# Side-chain edits in a nanobody directed at a peptidase inhibitor from Actinomadura

The starting design was a nanobody (VHH) of 113 residues with no reliably modelled position on its target, a peptidase inhibitor family I36 protein from *Actinomadura*. All structures and binding changes described here are computational predictions, not experimental observations.

Target sequence, possibly one domain of the protein: MRMRSMAAVGVLAGALTVGVTGTAQAAAQNGVCEPGEVCFFWGGDLWGSLSDFSAPVGDFAPYRFISPAPGQGQGVKNNAASVWNRTGLNVHVCYSEWYNGSCDWVGYQSWRNLNYTLNDNASFRFV

Starting nanobody sequence: DVQLVESGGGLVQPGGSLRLSCAASESFFKGGPAAWYRQGPGEQRELVAVILSDGSAAYADSVKGRFTISRDNAKNMVYLLMSNLRPEDTAVYYCNRGKRGPWGQGTQVTVSS

Computed backbone of the complex, before any changes:
């Protein structure tokens, strides 16, 4: 059993050959839905601009849709319609900040249209 | 006026393959996602596959590993390569950029022995 603590984002300058785990999580908010991320889309069926995250978000208020597609620049909070969970963990997308209210469940390595939280979403966490 | 023309459907035996094509008016898919949907008898239209502008693709669980979506942006074409077809894949297949209209006529895929 590996019990190693996960290292924080690699912040070193000039560190060339570091291809390892943690960097996928550090790629959050780059507008590309990469393996290891949870990606929220402006439209249904993974349509439109996305915002990508590698860690739980207690409040979507500071975040915007960033990829170059319809919806770009709009706020994520109360405005996401579908989710692609490219992580190995299950996800709750919740109506209120800090994982409160009704939540939609999104299975690991799965996508879905949001139901209870369709365009009424404020947070998500791994469960 | 936007036109969408799906083609490549047909009658095929289980385990067979088909390649669907979608020709769209210039700019219909420009800069955005492209998708294939299907509608079985008495069912709602459901997403089968989507390909994002960066080439990333996602699939419905029922077709993952058997279907491949691709696009040719220079030709405004979107494709769906369907392999190892099953009777439950029988449906009318449509392309689009989301569930927004307009819709083409679709192309019928029938998987039956």
């Amino acid at each position: 059993m590996r019990m190693r603590s996960m290292a924080a984002v690699g912040v070193l300058a000039g560190a060339l050959t570091v291809g390892v785990t943690g960097t996928a999580q550090a790629a959050a908010q780059n507008g590309v839905c990469e393996p290891g991320e949870v990606c929220f889309f402006w439209g249904g069926d993974l349509w439109g601009s996305l915002s990508d995250f590698s860690a739980p978000v207690g409040d979507f208020a500071p975040y915007r849709f960033i990829s170059p597609a319809p919806g770009q620049g709009q706020g994520v909070k109360n405005n996401a319609a579908s989710v692609w969970n490219r992580t190995g963990l299950n996800v709750h997308v919740c109506y209120s900040e800090w994982y409160n209210g009704s939540c939609d469940w999104v299975g690991y390595q799965s996508w879905r249209n949001l139901n209870y939280t369709l365009n009424d979403n404020a947070s998500f966490r791994f469960v | 006026d936007v036109q969408l023309v799906e083609s490549g459907g047909g009658l095929v035996q289980p385990g067979g393959s088909l390649r669907l094509s979608c020709a769209a008016s210039e700019s219909f898919f420009k800069g955005g996602p492209a998708a294939w949907y299907r509608q079985g008898p008495g069912e709602q239209r459901e997403l089968v596959a989507v390909i994002l502008s960066d080439g990333s693709a996602a699939y419905a669980d029922s077709v993952k590993g058997r279907f491949t979506i691709s696009r040719d942006n220079a030709k405004n074409m979107v494709y769906l390569l369907m392999s190892n077809l099953r009777p439950e894949d029988t449906a009318v297949y449509y392309c689009n950029r989301g569930k927004r209209g307009p819709w083409g006529q679709g192309t019928q895929v029938t998987v039956s022995s």

Residues are numbered sequentially along each chain, not by an antibody scheme. Each variant was built on and compared with the template, meaning the best design up to that point.

## Side chains of CDR2 and CDR3

The edit Ala57Leu, in the binder's CDR2, was predicted to be deleterious. It replaced a methyl group with a larger, branched hydrocarbon side chain. Neither template nor variant had a dependable pose, so no particular contact could account for the decline.

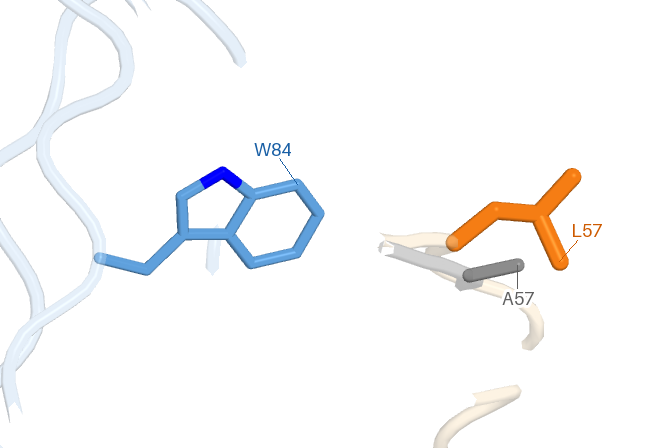
Ala57Leu shown with target Trp84, with the old side chain in gray, the new one in orange and the target in blue. In every panel, a dashed line is a polar contact in that particular model; some don't hold up in repeat predictions, and the text doesn't count them.

At the neighbouring position, Ser56Lys also drew a deleterious prediction. A short hydroxyl side chain gave way to a long, positively charged one, and the binder's placement remained uncertain.

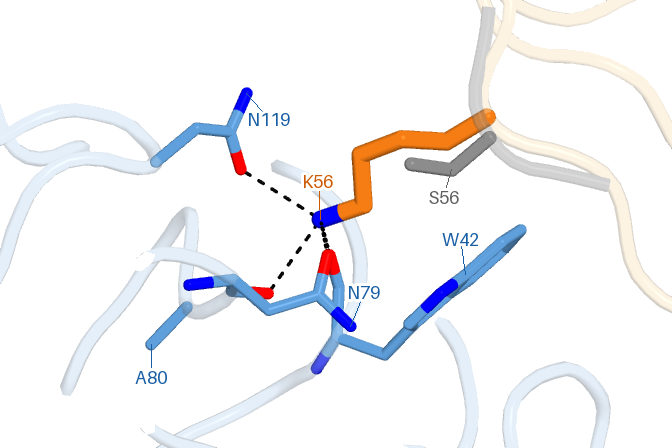
Ser56Lys with target Trp42, Asn79, Ala80 and Asn119, the old binder laid onto the new pose.

In CDR3, Gly98Pro was predicted to be deleterious. Glycine permits backbone angles that proline forbids, so the loop may have lost a shape it needed, although there was no trustworthy pose against which to check this.

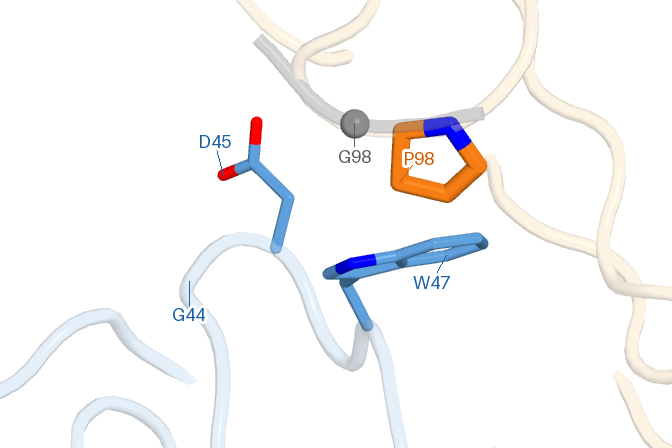
Gly98Pro shown with target Gly44, Asp45 and Trp47.

For Val50Phe, at the start of CDR2, the predicted effect was deleterious. An aromatic ring offers more surface for burial than valine does, but the complex stayed too poorly defined to show how it was accommodated.

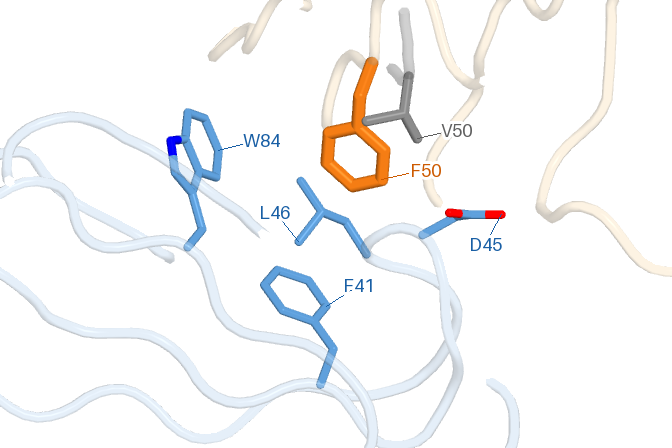
Val50Phe shown with target Phe41, Asp45, Leu46 and Trp84.

Leu52Ala, also in CDR2, was computed to be deleterious. It removed most of a hydrophobic side chain, which could have cost packing surface, but no contacts could be assigned before or after.

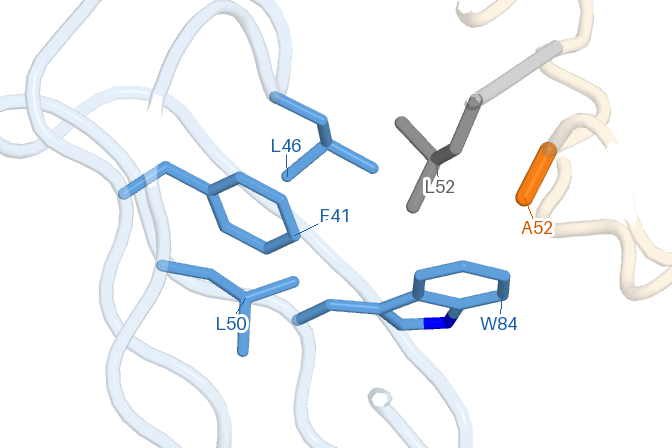
Leu52Ala shown with target Phe41, Leu46, Leu50 and Trp84.

Enlarging the same residue with Leu52Tyr was likewise predicted to be deleterious. The hydroxyl-bearing ring left the binder without a settled position, and the cause of the decline was unresolved.

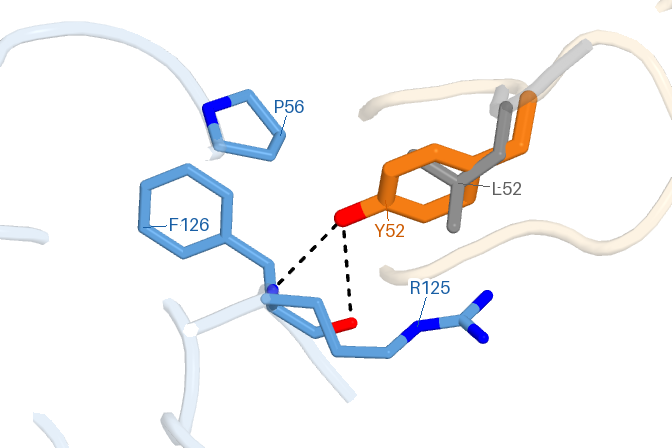
Leu52Tyr with target Pro56, Arg125 and Phe126, the old binder laid onto the new pose.

The CDR3 edit Lys99Pro was predicted to be strongly beneficial. Whereas the lysine design had no reliable placement, the variant took up a defined pose in which Pro99 lay against target Trp47. Proline stacks well on aromatic rings and restricts the backbone, so it may have both supplied a contact and held the loop in a suitable shape. This variant became the template.

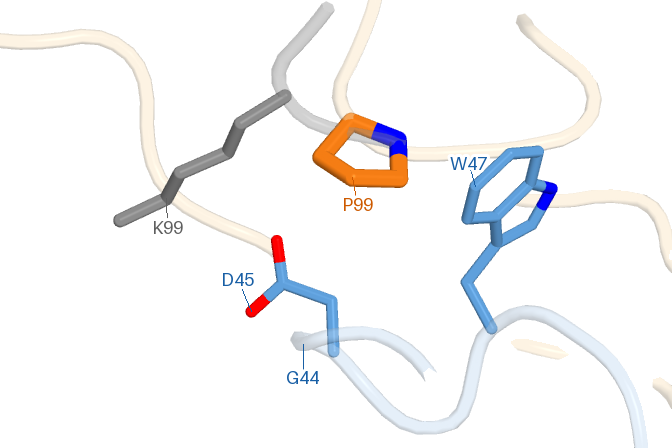
Lys99Pro shown with target Gly44, Asp45 and Trp47.

## CDR2 and the target surface around Trp84

On the Pro99 template, Leu52Val was predicted to be neutral. Binder Leu52 had rested against Phe41 and Trp84, both in target strands; valine kept Phe41 but exchanged Trp84 for Leu46. Binder Ser53 gained hydrogen bonds to target Ser67 and the backbone of target Gly48, and binder Asp54 bonded to the backbone of target Cys33. Meanwhile, the hydrogen bond from binder Ser56 to target Arg86 disappeared. Gains and losses appeared to cancel, and the template kept leucine.

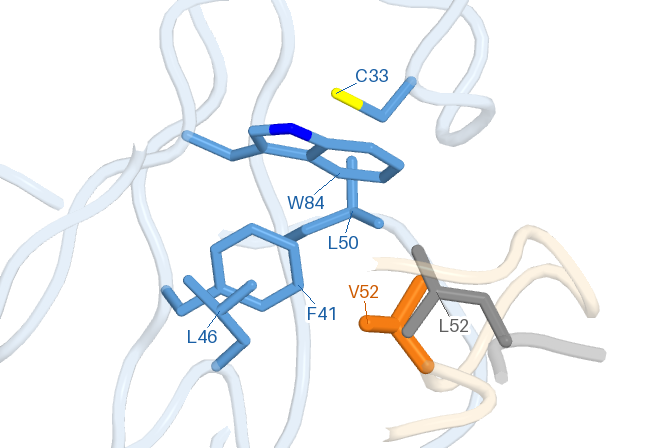
Leu52Val shown with target Cys33, Phe41, Leu46, Leu50 and Trp84.

The prediction for Val50Tyr was strongly deleterious. Binder Val50 had made a hydrophobic contact with target Leu46, whereas with tyrosine the whole pose became unreliable. Together with the earlier phenylalanine result, this suggested too little room for an aromatic ring here.

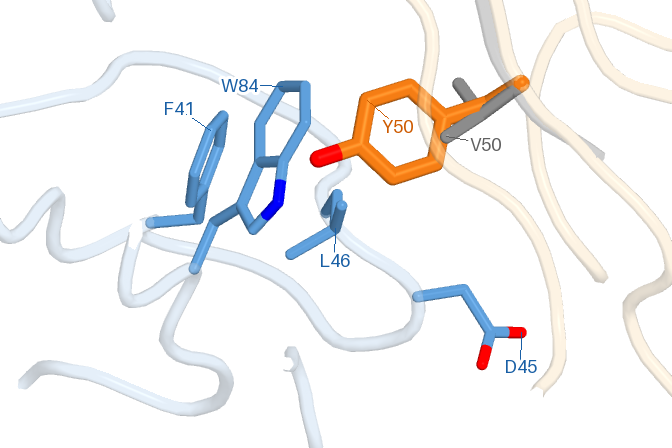
Val50Tyr with target Phe41, Asp45, Leu46 and Trp84, the variant laid onto the earlier design's pose.

Ser56Arg, too, was predicted to be severely deleterious. The binder's serine had sat against target Trp84 while hydrogen bonding to target Arg86, and the arginine variant had no dependable pose. A long cationic side chain would plausibly crowd this site and repel Arg86, a reading consistent with the earlier lysine result.

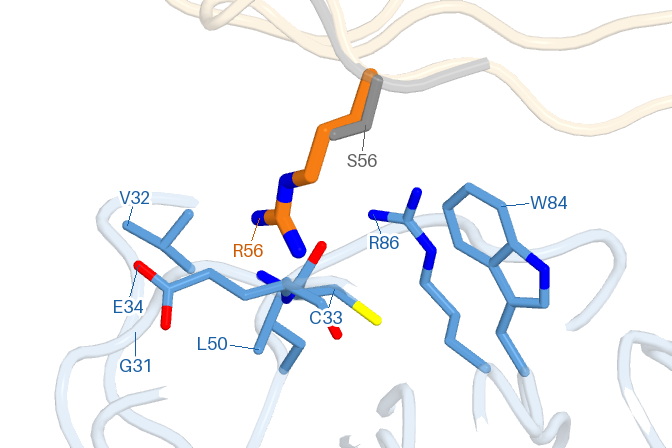
Ser56Arg with target Gly31, Val32, Cys33, Glu34, Leu50, Trp84 and Arg86, the variant laid onto the earlier design's pose.

A beneficial effect was predicted for Ala57Met. Like the alanine before it, the methionine only grazed target Trp84, and the contact between binder Val50 and target Leu46 was lost. The contacts therefore did not explain the gain. Leucine had fared differently here, but on a template without a defined pose, so the two were not directly comparable. Met57 joined Pro99 in the template.

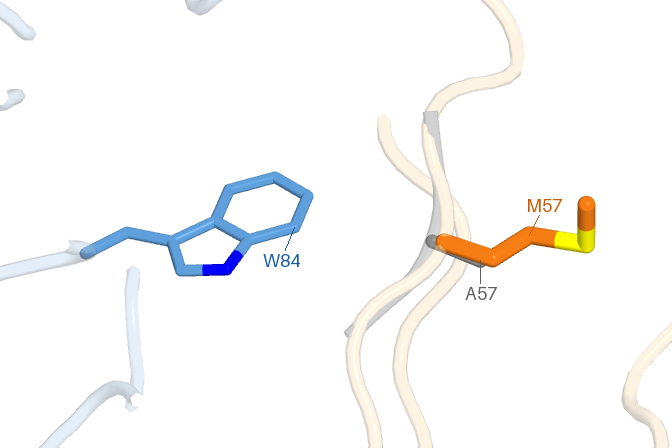
Ala57Met shown with target Trp84.

Gly55Pro was computed to be deleterious. Neither residue at this CDR2 position touched the target consistently, which pointed to an indirect cause. Glycine often enables tight turns, and proline may have distorted the loop that presents binder Leu52 and Ser56.

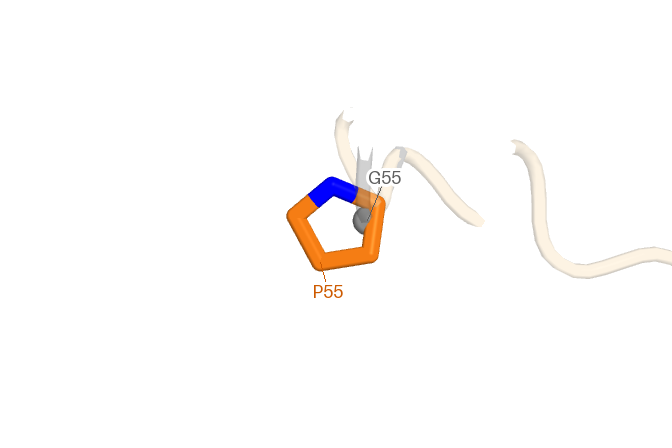
Gly55Pro, with no target residue close enough to be drawn.

## The binder loops facing the target's aromatic residues

In CDR3, Arg100Trp was predicted to be highly deleterious. The arginine had only brushed target Trp42, yet replacing it left the binder without a credible placement. So light a contact hardly explained the loss; the rigid indole may have fitted poorly where a flexible, charged side chain could adapt.

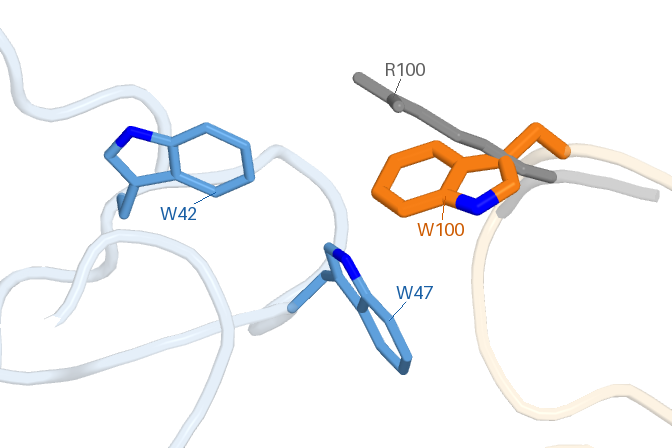
Arg100Trp shown with target Trp42 and Trp47.

Leu52Phe, in CDR2, was predicted to be beneficial. Phenylalanine retained the leucine's contacts with target Phe41 and Trp84 and also reached target Leu46. Its broad, nonpolar ring seemed to span a hydrophobic patch that leucine and valine had each covered only in part. The earlier tyrosine result might reflect the added hydroxyl, but could equally reflect a template that lacked Pro99 and Met57. Phe52 was carried forward with those two edits.

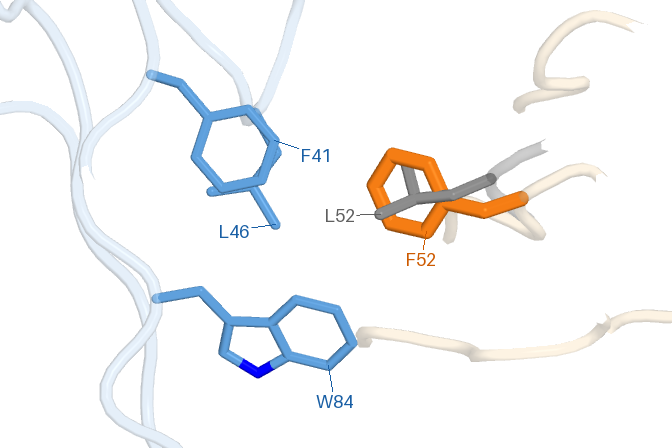
Leu52Phe shown with target Phe41, Leu46 and Trp84.

With Pro99Thr, the predicted effect was strongly deleterious. Threonine still lay against target Trp47, but Tyr37, in the binder's framework, lost both its hydrogen bond and its packing with target Asp45. Merely touching Trp47 was therefore insufficient. As lysine had also fared much worse than proline here, the ring's constraint on the backbone probably helped to keep the wider interface aligned.

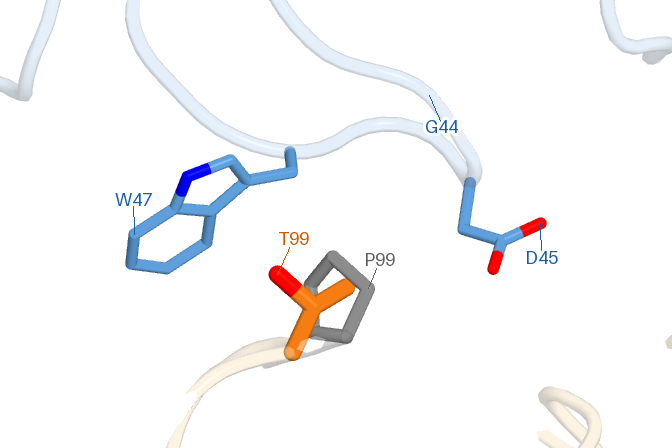
Pro99Thr shown with target Gly44, Asp45 and Trp47.

Gly98Asn was predicted to be deleterious. The asparagine made fuller contact with target Trp47, which glycine had scarcely reached, but the hydrogen bond from binder Tyr37 to target Asp45 was lost. The added side chain may have shifted the binder enough to break that bond. Proline had also been unfavourable here, suggesting that glycine's small size or backbone freedom mattered. The template was unchanged.

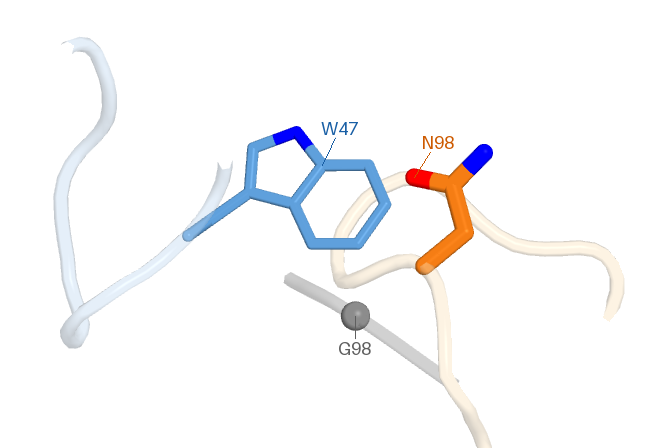
Gly98Asn shown with target Trp47.

## The interface as a whole

The best design was Leu52Phe + Ala57Met + Lys99Pro. It was predicted to bind far better than the starting nanobody, and its interface was modelled with confidence.

Final nanobody sequence: DVQLVESGGGLVQPGGSLRLSCAASESFFKGGPAAWYRQGPGEQRELVAVIFSDGSMAYADSVKGRFTISRDNAKNMVYLLMSNLRPEDTAVYYCNRGPRGPWGQGTQVTVSS

In CDR2, Phe52 covered target Phe41, Leu46 and Trp84, while Ser56 and Ala58 also lay against that tryptophan. Binder Ser56 retained its hydrogen bond to target Arg86, and the backbone of binder Tyr59 bonded to target Trp111. In CDR3, Pro99 and Arg100 both rested on target Trp47.

The framework contributed as well. Binder Tyr37 packed against and hydrogen bonded to target Asp45, binder Leu47 contacted target Asp45 and Trp111, and binder Lys64 bonded to the backbone of target Gln109.

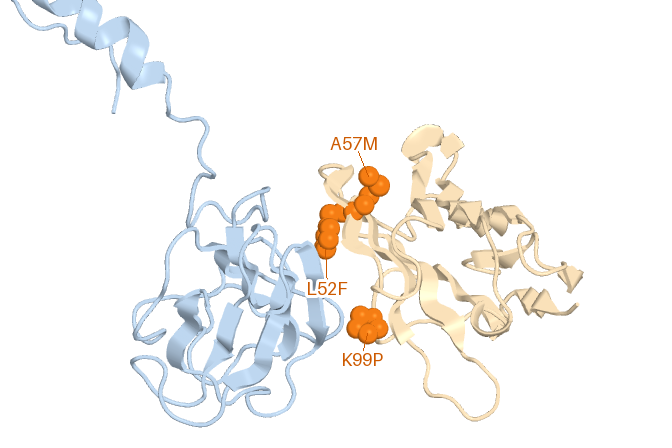
The whole final complex, with the target in pale blue, the binder in pale orange and the side chains that differ from the start as orange spheres.

## What the target wants from a binder

The predictions favoured a binder that engaged both the target loop bearing Asp45 and Trp47 and the hydrophobic patch of Phe41, Leu46 and Trp84. For the loop, they favoured proline at binder position 99, flanked by Gly98 and Arg100, with the hydrogen bond from Tyr37 to Asp45 intact. For the patch, they favoured a nonpolar aromatic ring at binder position 52 and a small hydrogen-bonding residue, serine, at 56 beside target Arg86. Methionine was preferred to alanine at 57, for reasons the contacts left open.

The predictions argued against aromatic rings at binder position 50, long positively charged side chains at 56, tryptophan at 100, proline in place of Gly55, and proline or asparagine in place of Gly98. They also disfavoured giving up Pro99, or gaining contact with target Trp47 at the expense of the bond to target Asp45.